# A minibinder for a Fis family transcriptional regulator

The target is a Fis family transcriptional regulator from Paraburkholderia caballeronis.

Target sequence: MSRKTRERRPGPARPPRTQGKSLLLPMAQSLAMQVSIDNHLTLEVLRRGAAESFHLASLRQATYFAMLLNAAGYGDARPGLFRETDDAITRCHASSEQTGIWRIDDDAFDLLCEVLTLHDRQLATVPMYGLMDATRKLQKAAQK

Starting binder: FKIIFLFLENENFGDFPEIEKKAKEILKKYKEIKKELAEANSKEDKKEKLKIFFSILDEALDLLEEYMEKTKKAQ

Folding the sequences together gives this model.
């Protein structure tokens, strides 16, 4: 029973900042805004047909990430949203490979708008450790 | 994936200088591989760069897990 003697007191000289507890909170709003802007700009570039394949791949990753977060309890996605969105992305990918023009149609745009709207709410509310867990799952899926 | 690196870049690791040092090293690798991915011209080149990227992401996630464990012990 020797002392786990470190609990005898917190360090009184420490500033009120709680180190490491930032992983229990959502990401900073400025960072979440940066991610949101990048995602919505990617969507617009695809709508205009000015994109490359990596733009569509980026939105597929965002869709899977949002799906994993929703499955973990972060979100209120309607049934079928992620399946319909992934089907639409697959269709647009096949079409874009045929034509060489990386573009999404109006139906895919609407579905991706729904996903990104949900994802914006997730980024505002999901604690960072939840984002880390979902990232691990997404990475594992991507390495197949 | 950029969310992890954005957090790593902006987090104050304060009491854990060894973690801060590793974070800076990981961010340097991330910035280099991101540039190489943007410059890649072939499927084979991109695939190789993605393997390196996922290795760097593993390092970042492992570091943040280490950070979380250390902060749990430091009530």

All structures and binding outcomes here are computational predictions, and none has been measured.

## Contacts along binder helices 1 and 3

Round 1 tests E11Q+T71I on the template, meaning the best design so far: predicted binding worsens, and the template stays. Binder Glu11 hydrogen-bonds to target Ser22, which glutamine only grazes, and Ile71 largely gives up threonine's contact with target Gly20. Either loss could be responsible.

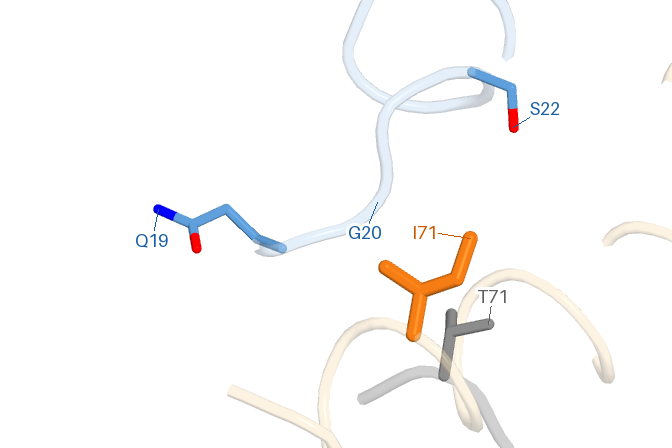
T71I near target Gln19, Gly20 and Ser22, with the old side chain gray, the new one orange and target residues blue. Dashes in these pictures mark polar contacts in a single prediction; the text goes by what most predictions agree on, which may be fewer bonds.

In round 2, L6E+F7W+L61A shifts predicted binding very unfavorably and is discarded. In the template, Leu6 lies near target Leu31 and Val35, Phe7 meets target Ser22, Leu23 and Met128, and Leu61 rests against target Met132, Thr135 and Arg136. The variant cannot be placed reliably on the target. Added charge, added bulk and lost hydrophobic surface are all plausible causes.

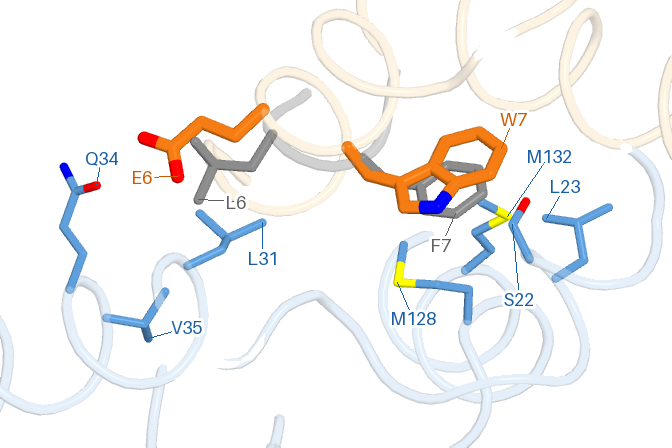
F7W and L6E among target Leu23, Leu31, Val35 and Met128.

The F1Y+L57V variant of round 3 is predicted to bind more weakly, so the template stands. Binder Tyr1 keeps phenylalanine's partners, target Gln61, Thr135, Leu138 and Gln139. Shortening binder Leu57 to valine preserves contact with target Gln139 but loses Thr135, making it the likelier cause.

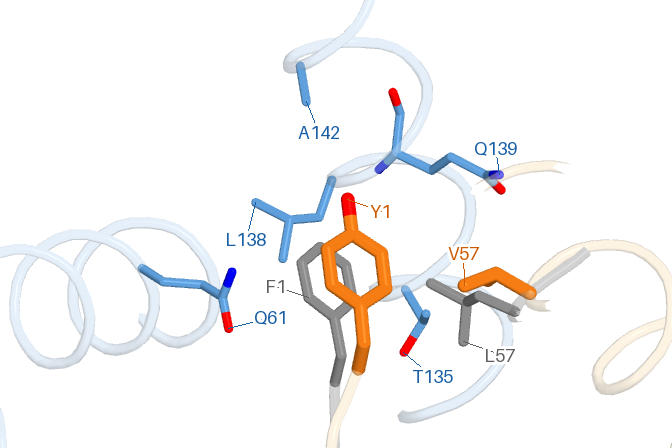
F1Y and L57V beside target Gln61, Thr135, Leu138 and Gln139.

In round 4, grafting I3W+K51Q onto the template improves its modelled grip, and both are carried forward. Binder Ile3 contacts target Met27, Val35 and Phe65. Tryptophan leaves Val35 but adds target Met128, Leu131 and Met132, plus a hydrogen bond to Thr135. Its large ring, with one hydrogen-bond donor, seems suited to a hydrophobic pocket containing a hydroxyl.

Nearby, binder Phe7 replaces Asn10 against target Leu31, and binder Ile4 loses its packing. Binder position 51 makes no lasting contact either way, so Trp3 probably drives the gain, although it is not tested alone.

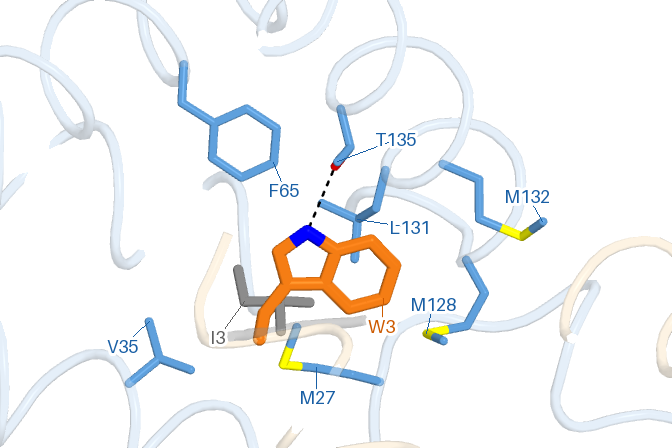
I3W among target Met27, Phe65, Met128, Leu131, Met132 and Thr135.

## Binder helix 3 and the flanking contacts

In round 5, Q51F produces equivalent predicted binding and is not kept. Binder Trp3 gains some packing against target Thr135, but neither glutamine nor phenylalanine at position 51 engages the target. A hydrophobic ring presumably offers little without a surface to cover.

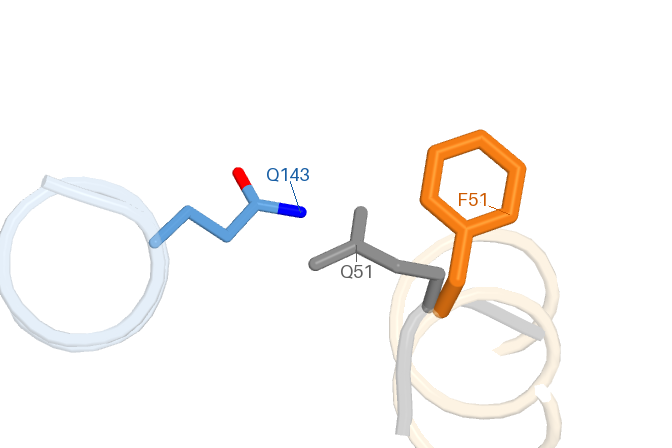
Q51F with target Gln143.

Round 6 concerns T71L: predicted binding improves, and leucine enters the template. Binder Thr71 only skims target Gln19, Gly20 and Leu23, whereas Leu71 settles against target Lys21. Lysine has a long hydrocarbon stem beneath its charge, which may be what the leucine exploits.

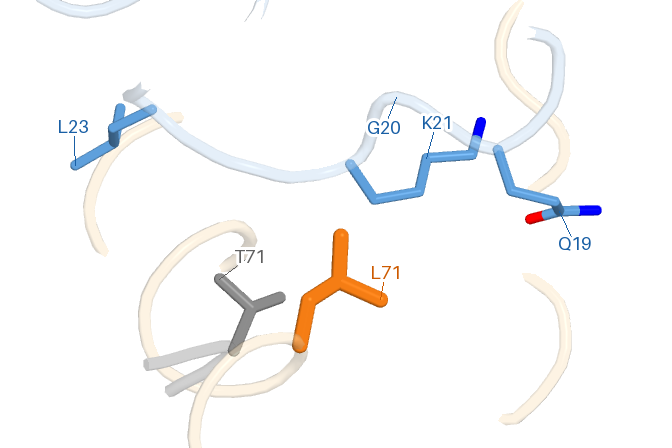
T71L beside target Gln19, Gly20, Lys21 and Leu23.

Placed in the template in round 7, L6V+L57F lowers predicted binding sharply and is dropped. Binder position 6 moves from target Leu31 to Gln34 and Val35, and Phe57 adds target Thr135 to leucine's Gln139 contact. However, binder Phe1 loses target Thr135, and the backbone hydrogen bonds from binder Phe1 and Phe54 to target Gln61 and Gln139 disappear. The new ring may crowd its neighbors, though Val6 could contribute.

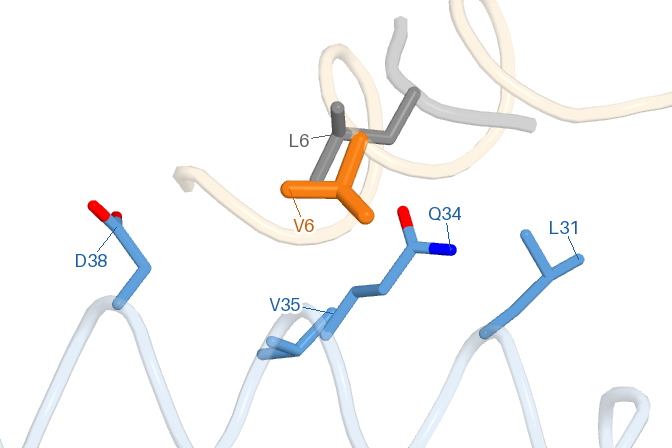
L6V near target Leu31, Gln34, Val35 and Asp38.

The N10Y+F54V variant of round 8 is a weaker predicted binder and is set aside. Binder Tyr10 makes fuller contact with target Gln34 than asparagine does. Binder Val54 keeps target Gln139 and Gln143 but loses Ala142, and binder Phe1 again loses its backbone hydrogen bond. These losses may outweigh the gains, which include a hydrogen bond from binder Lys2 to target Ser58.

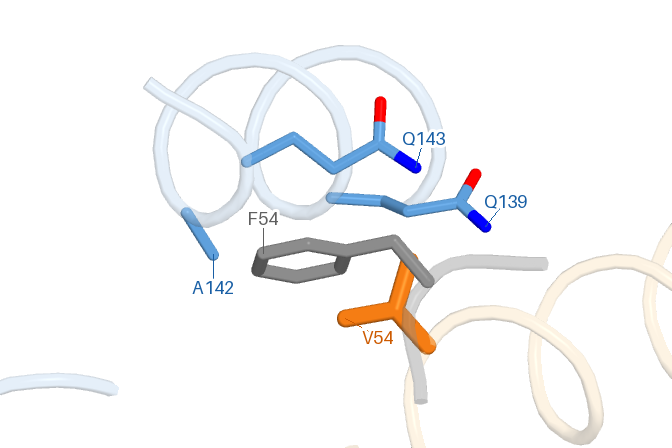
F54V beside target Gln139, Ala142 and Gln143.

In round 9, grafting on D58E leaves the modelled grip unchanged, and the template stays. Binder Asp58 hydrogen-bonds to target Gln139, while the longer glutamate merely brushes Gln139 and Arg136. Elsewhere, binder Glu11 gains contact with target Lys21. The lost bond appears inexpensive, as is common where water can replace a polar partner.

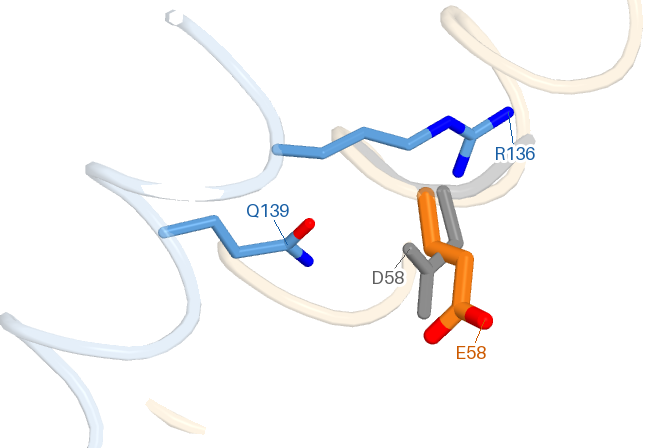
D58E near target Arg136 and Gln139.

In round 10, F54I+L71R produces looser predicted binding and is rejected. Binder Ile54 retains the backbone hydrogen bond to target Gln139, but its packing narrows to Gln143. Binder Arg71 gives up leucine's close fit against target Lys21, perhaps because both are positive, and binder Met68 loses target Met128. The two substitutions' costs cannot be separated.

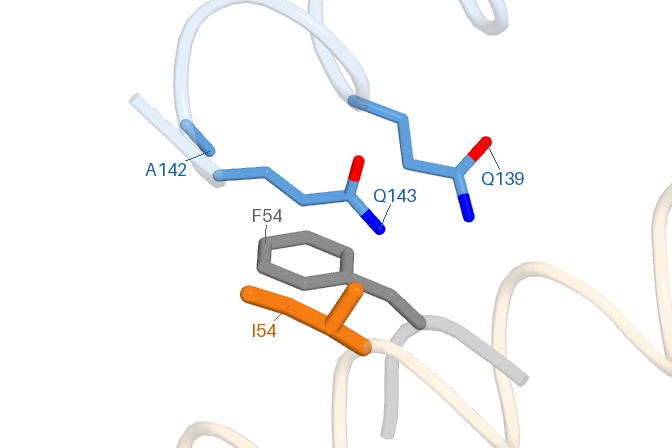
F54I beside target Gln139, Ala142 and Gln143.

Round 11 examines F54L+D58G: predicted binding improves, and the pair joins the template. Binder Leu54 preserves phenylalanine's contacts with target Gln139, Ala142 and Gln143, including the backbone hydrogen bond. Binder Gly58 forfeits aspartate's bond to target Gln139, and binder Phe1 also loses that partner. The contacts do not explain this gain.

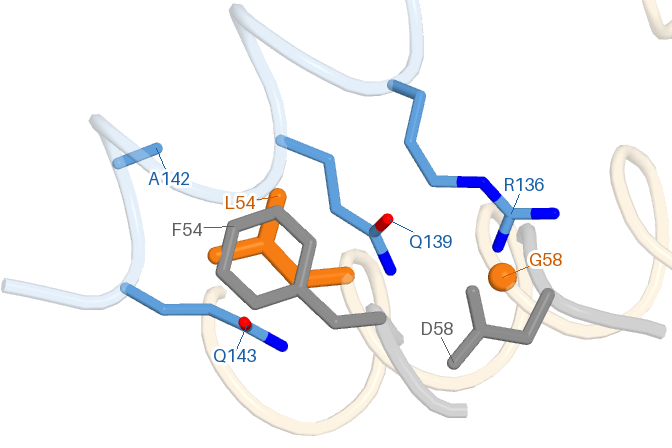
F54L and D58G with target Arg136, Gln139, Ala142 and Gln143.

In round 12, K47R+L57M leaves predicted binding where it was and is not adopted. Binder position 47 stays off the target, and Met57 covers target Thr135 and Gln139 just as leucine does. Binder Phe1 regains target Gln139 but loses its backbone bond to Gln61. A flexible hydrophobic chain of about leucine's size seems acceptable at position 57.

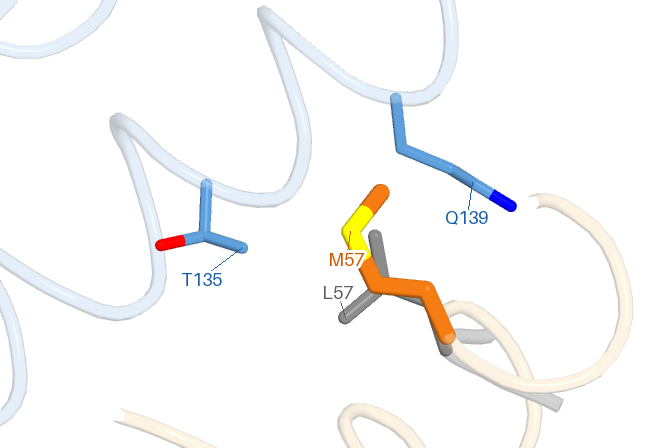
L57M against target Thr135 and Gln139.

## The hydrophobic center and its polar rim

The F7I+Q75E variant of round 13 is expected to bind more weakly and is not kept. Binder Phe7 spans target Leu23, Leu31 and Met128, but the smaller isoleucine misses Leu23. Binder Glu75 meets target Arg17, a contact glutamine lacks. Plausibly, this gain at the chain's end cannot repay the lost hydrophobic coverage.

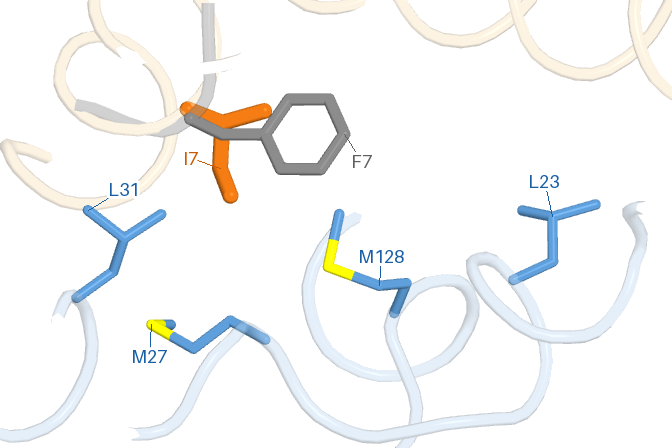
F7I among target Leu23, Met27, Leu31 and Met128.

In round 14, grafting N12V+L64Q onto the template loosens its modelled grip, and both are dropped. Binder position 12 loses only a glancing contact with target Lys21. Binder Gln64 still lies against target Met132, as leucine does, so the cause may be chemical: an amide pressed against methionine sheds water without gaining a good hydrogen-bond partner.

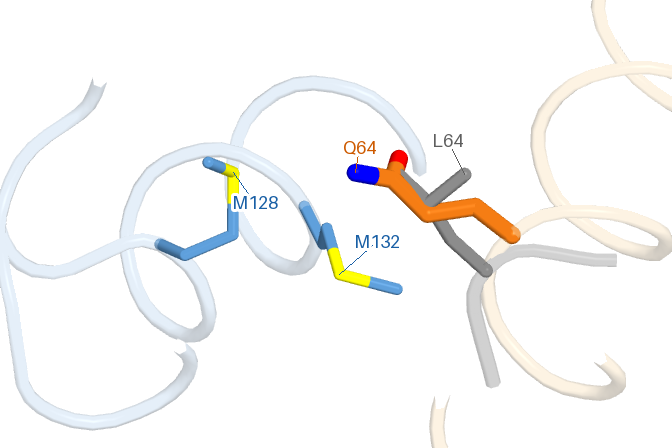
L64Q beside target Met128 and Met132.

In round 15, F1Y+K47R produces predicted binding equivalent to the template's, so nothing is carried forward. Binder Tyr1 still touches target Gln61 but loses the backbone hydrogen bond there, along with Thr135 and Leu138. Binder Arg47 just reaches target Lys144. This tolerance of tyrosine strengthens the suspicion that L57V causes the decline in round 3.

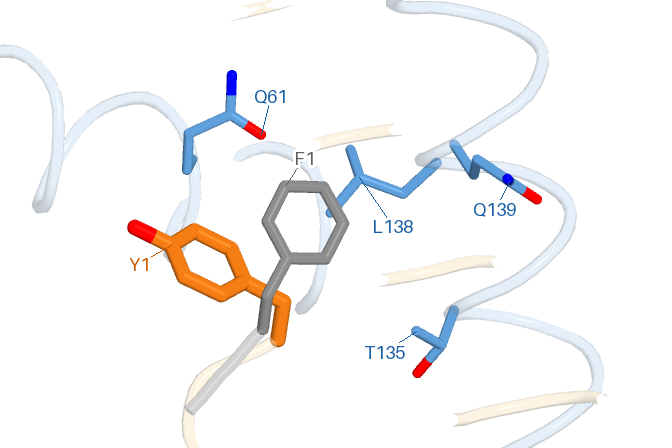
F1Y near target Gln61, Thr135, Leu138 and Gln139.

Round 16 tests W3M+G58N: predicted binding worsens greatly, and the template stands. Binder Met3 keeps target Met27, Phe65 and Leu131 and adds Val35 and Leu123, but loses Met128, Met132 and the hydrogen bond to Thr135. Binder Asn58 gains a hydrogen bond to target Arg136.

The whole binder also repositions: its Ile4 regains target Met132 and Thr135, while its Lys2 and Phe7 lose packing against target Asp38 and Leu31, respectively. Together with round 4, this points to the missing tryptophan, without excluding an effect of Asn58.

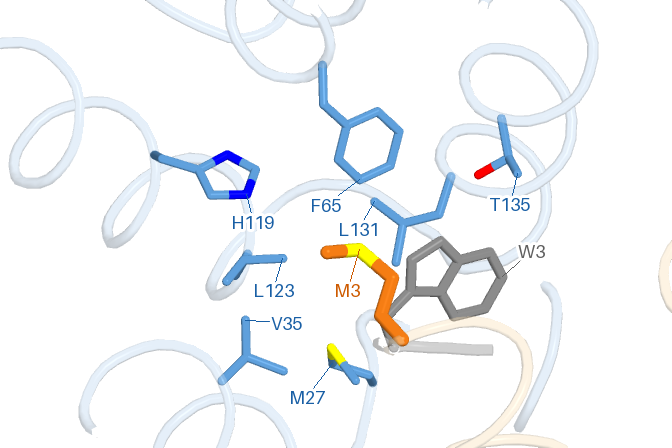
W3M among target Met27, Val35, Phe65, Leu123, Leu131 and Thr135.

In round 17, E65Y leaves computed binding about level, and glutamate stays. Both binder side chains lean on target Met132, but tyrosine cannot form the salt bridge to target Arg136. That bridge seems dispensable, perhaps because binder Asp62 pairs with the same arginine.

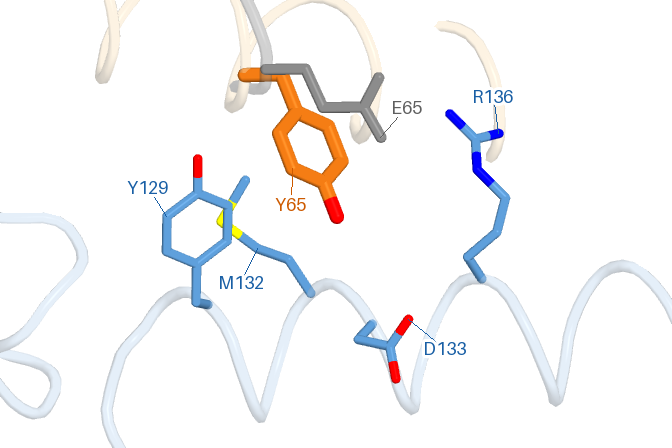
E65Y near target Tyr129, Met132, Asp133 and Arg136.

The F1M+A40T+L54I variant of round 18 is a stronger predicted binder and becomes the template. Binder Met1 keeps target Thr135 and Leu138 and exchanges Gln61 for Phe65, while binder position 40 remains outside the interface. Binder Ile54 holds only target Ala142, losing Gln143, Gln139 and the backbone hydrogen bond. Flexible methionine may fit the hydrophobic pocket better, but no single substitution can be credited. Isoleucine at 54, part of a losing pair in round 10, is evidently tolerable in this setting.

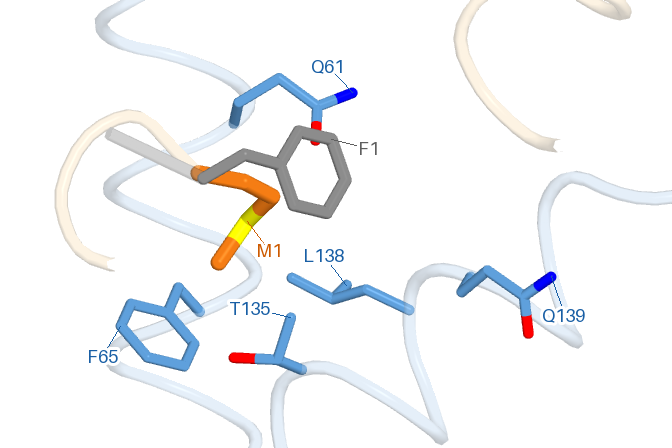
F1M among target Gln61, Phe65, Thr135 and Leu138.

In round 19, grafting on E11D leaves the modelled grip unchanged, and the template is retained. Binder Glu11 has no consistent partner, whereas aspartate meets target Lys21 and forms a salt bridge. The attraction between these loop residues may only just repay the cost of ordering them and removing water.

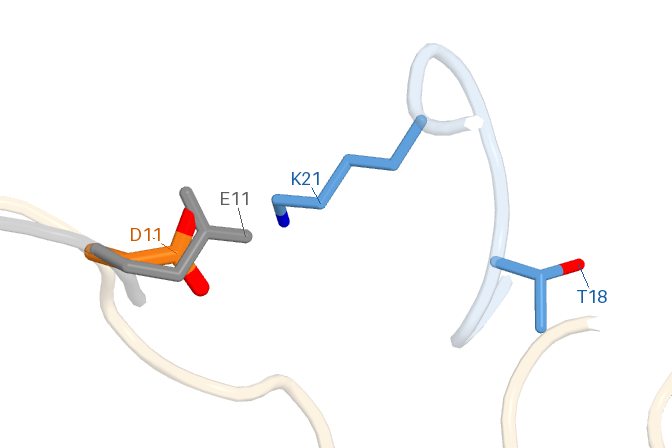
E11D near target Thr18 and Lys21.

## The interface as a whole

The best design is the template from round 18, predicted to bind far better than the start and with a confidently modelled interface. Relative to the start, it carries F1M+I3W+A40T+K51Q+F54I+D58G+T71L.

Final binder: MKWIFLFLENENFGDFPEIEKKAKEILKKYKEIKKELAETNSKEDKKEKLQIFISILGEALDLLEEYMEKLKKAQ

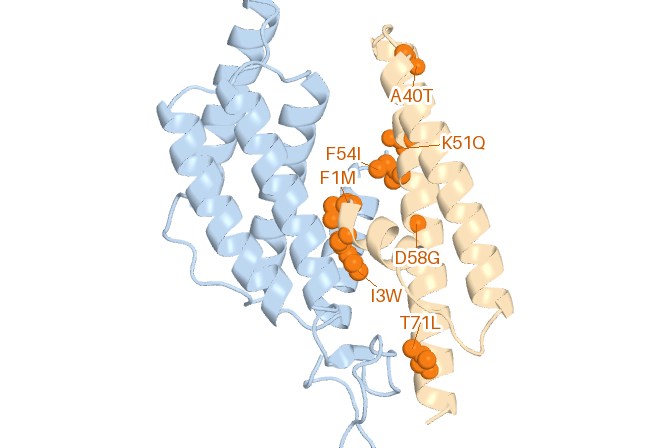
The final complex, with the target pale blue, the binder pale orange and side chains that differ from the start as orange spheres.

The predictions favor a hydrophobic center built around binder Trp3, which fills the pocket formed by target Met27, Phe65, Met128, Leu131 and Met132 and hydrogen-bonds to Thr135. Around it, the favored binder has methionine at 1, phenylalanine at 7, leucine or methionine at 57, and leucines at 61 and 64. Position 54 is hydrophobic, with the preferred shape apparently depending on context. Most of these preferences are inferred from combined substitutions; only leucine at 71, beside the target loop containing Thr18 and Lys21, brings an isolated gain.

At the rim, the best model pairs binder Asp15 with target Arg17, binder Asp62 and Glu65 with target Arg136, and binder Lys2 with target Asn39 and Ser58. Even so, losing a salt bridge at binder position 65 or adding one at 11 hardly moves predicted binding.

The predictions argue against smaller side chains at binder positions 3 and 7, valine or phenylalanine at 57, a polar amide at 64, arginine at 71, and disturbing 6, 7 and 61 together. Above all, they favor hydrophobic side chains sized to fit the target's nonpolar surface.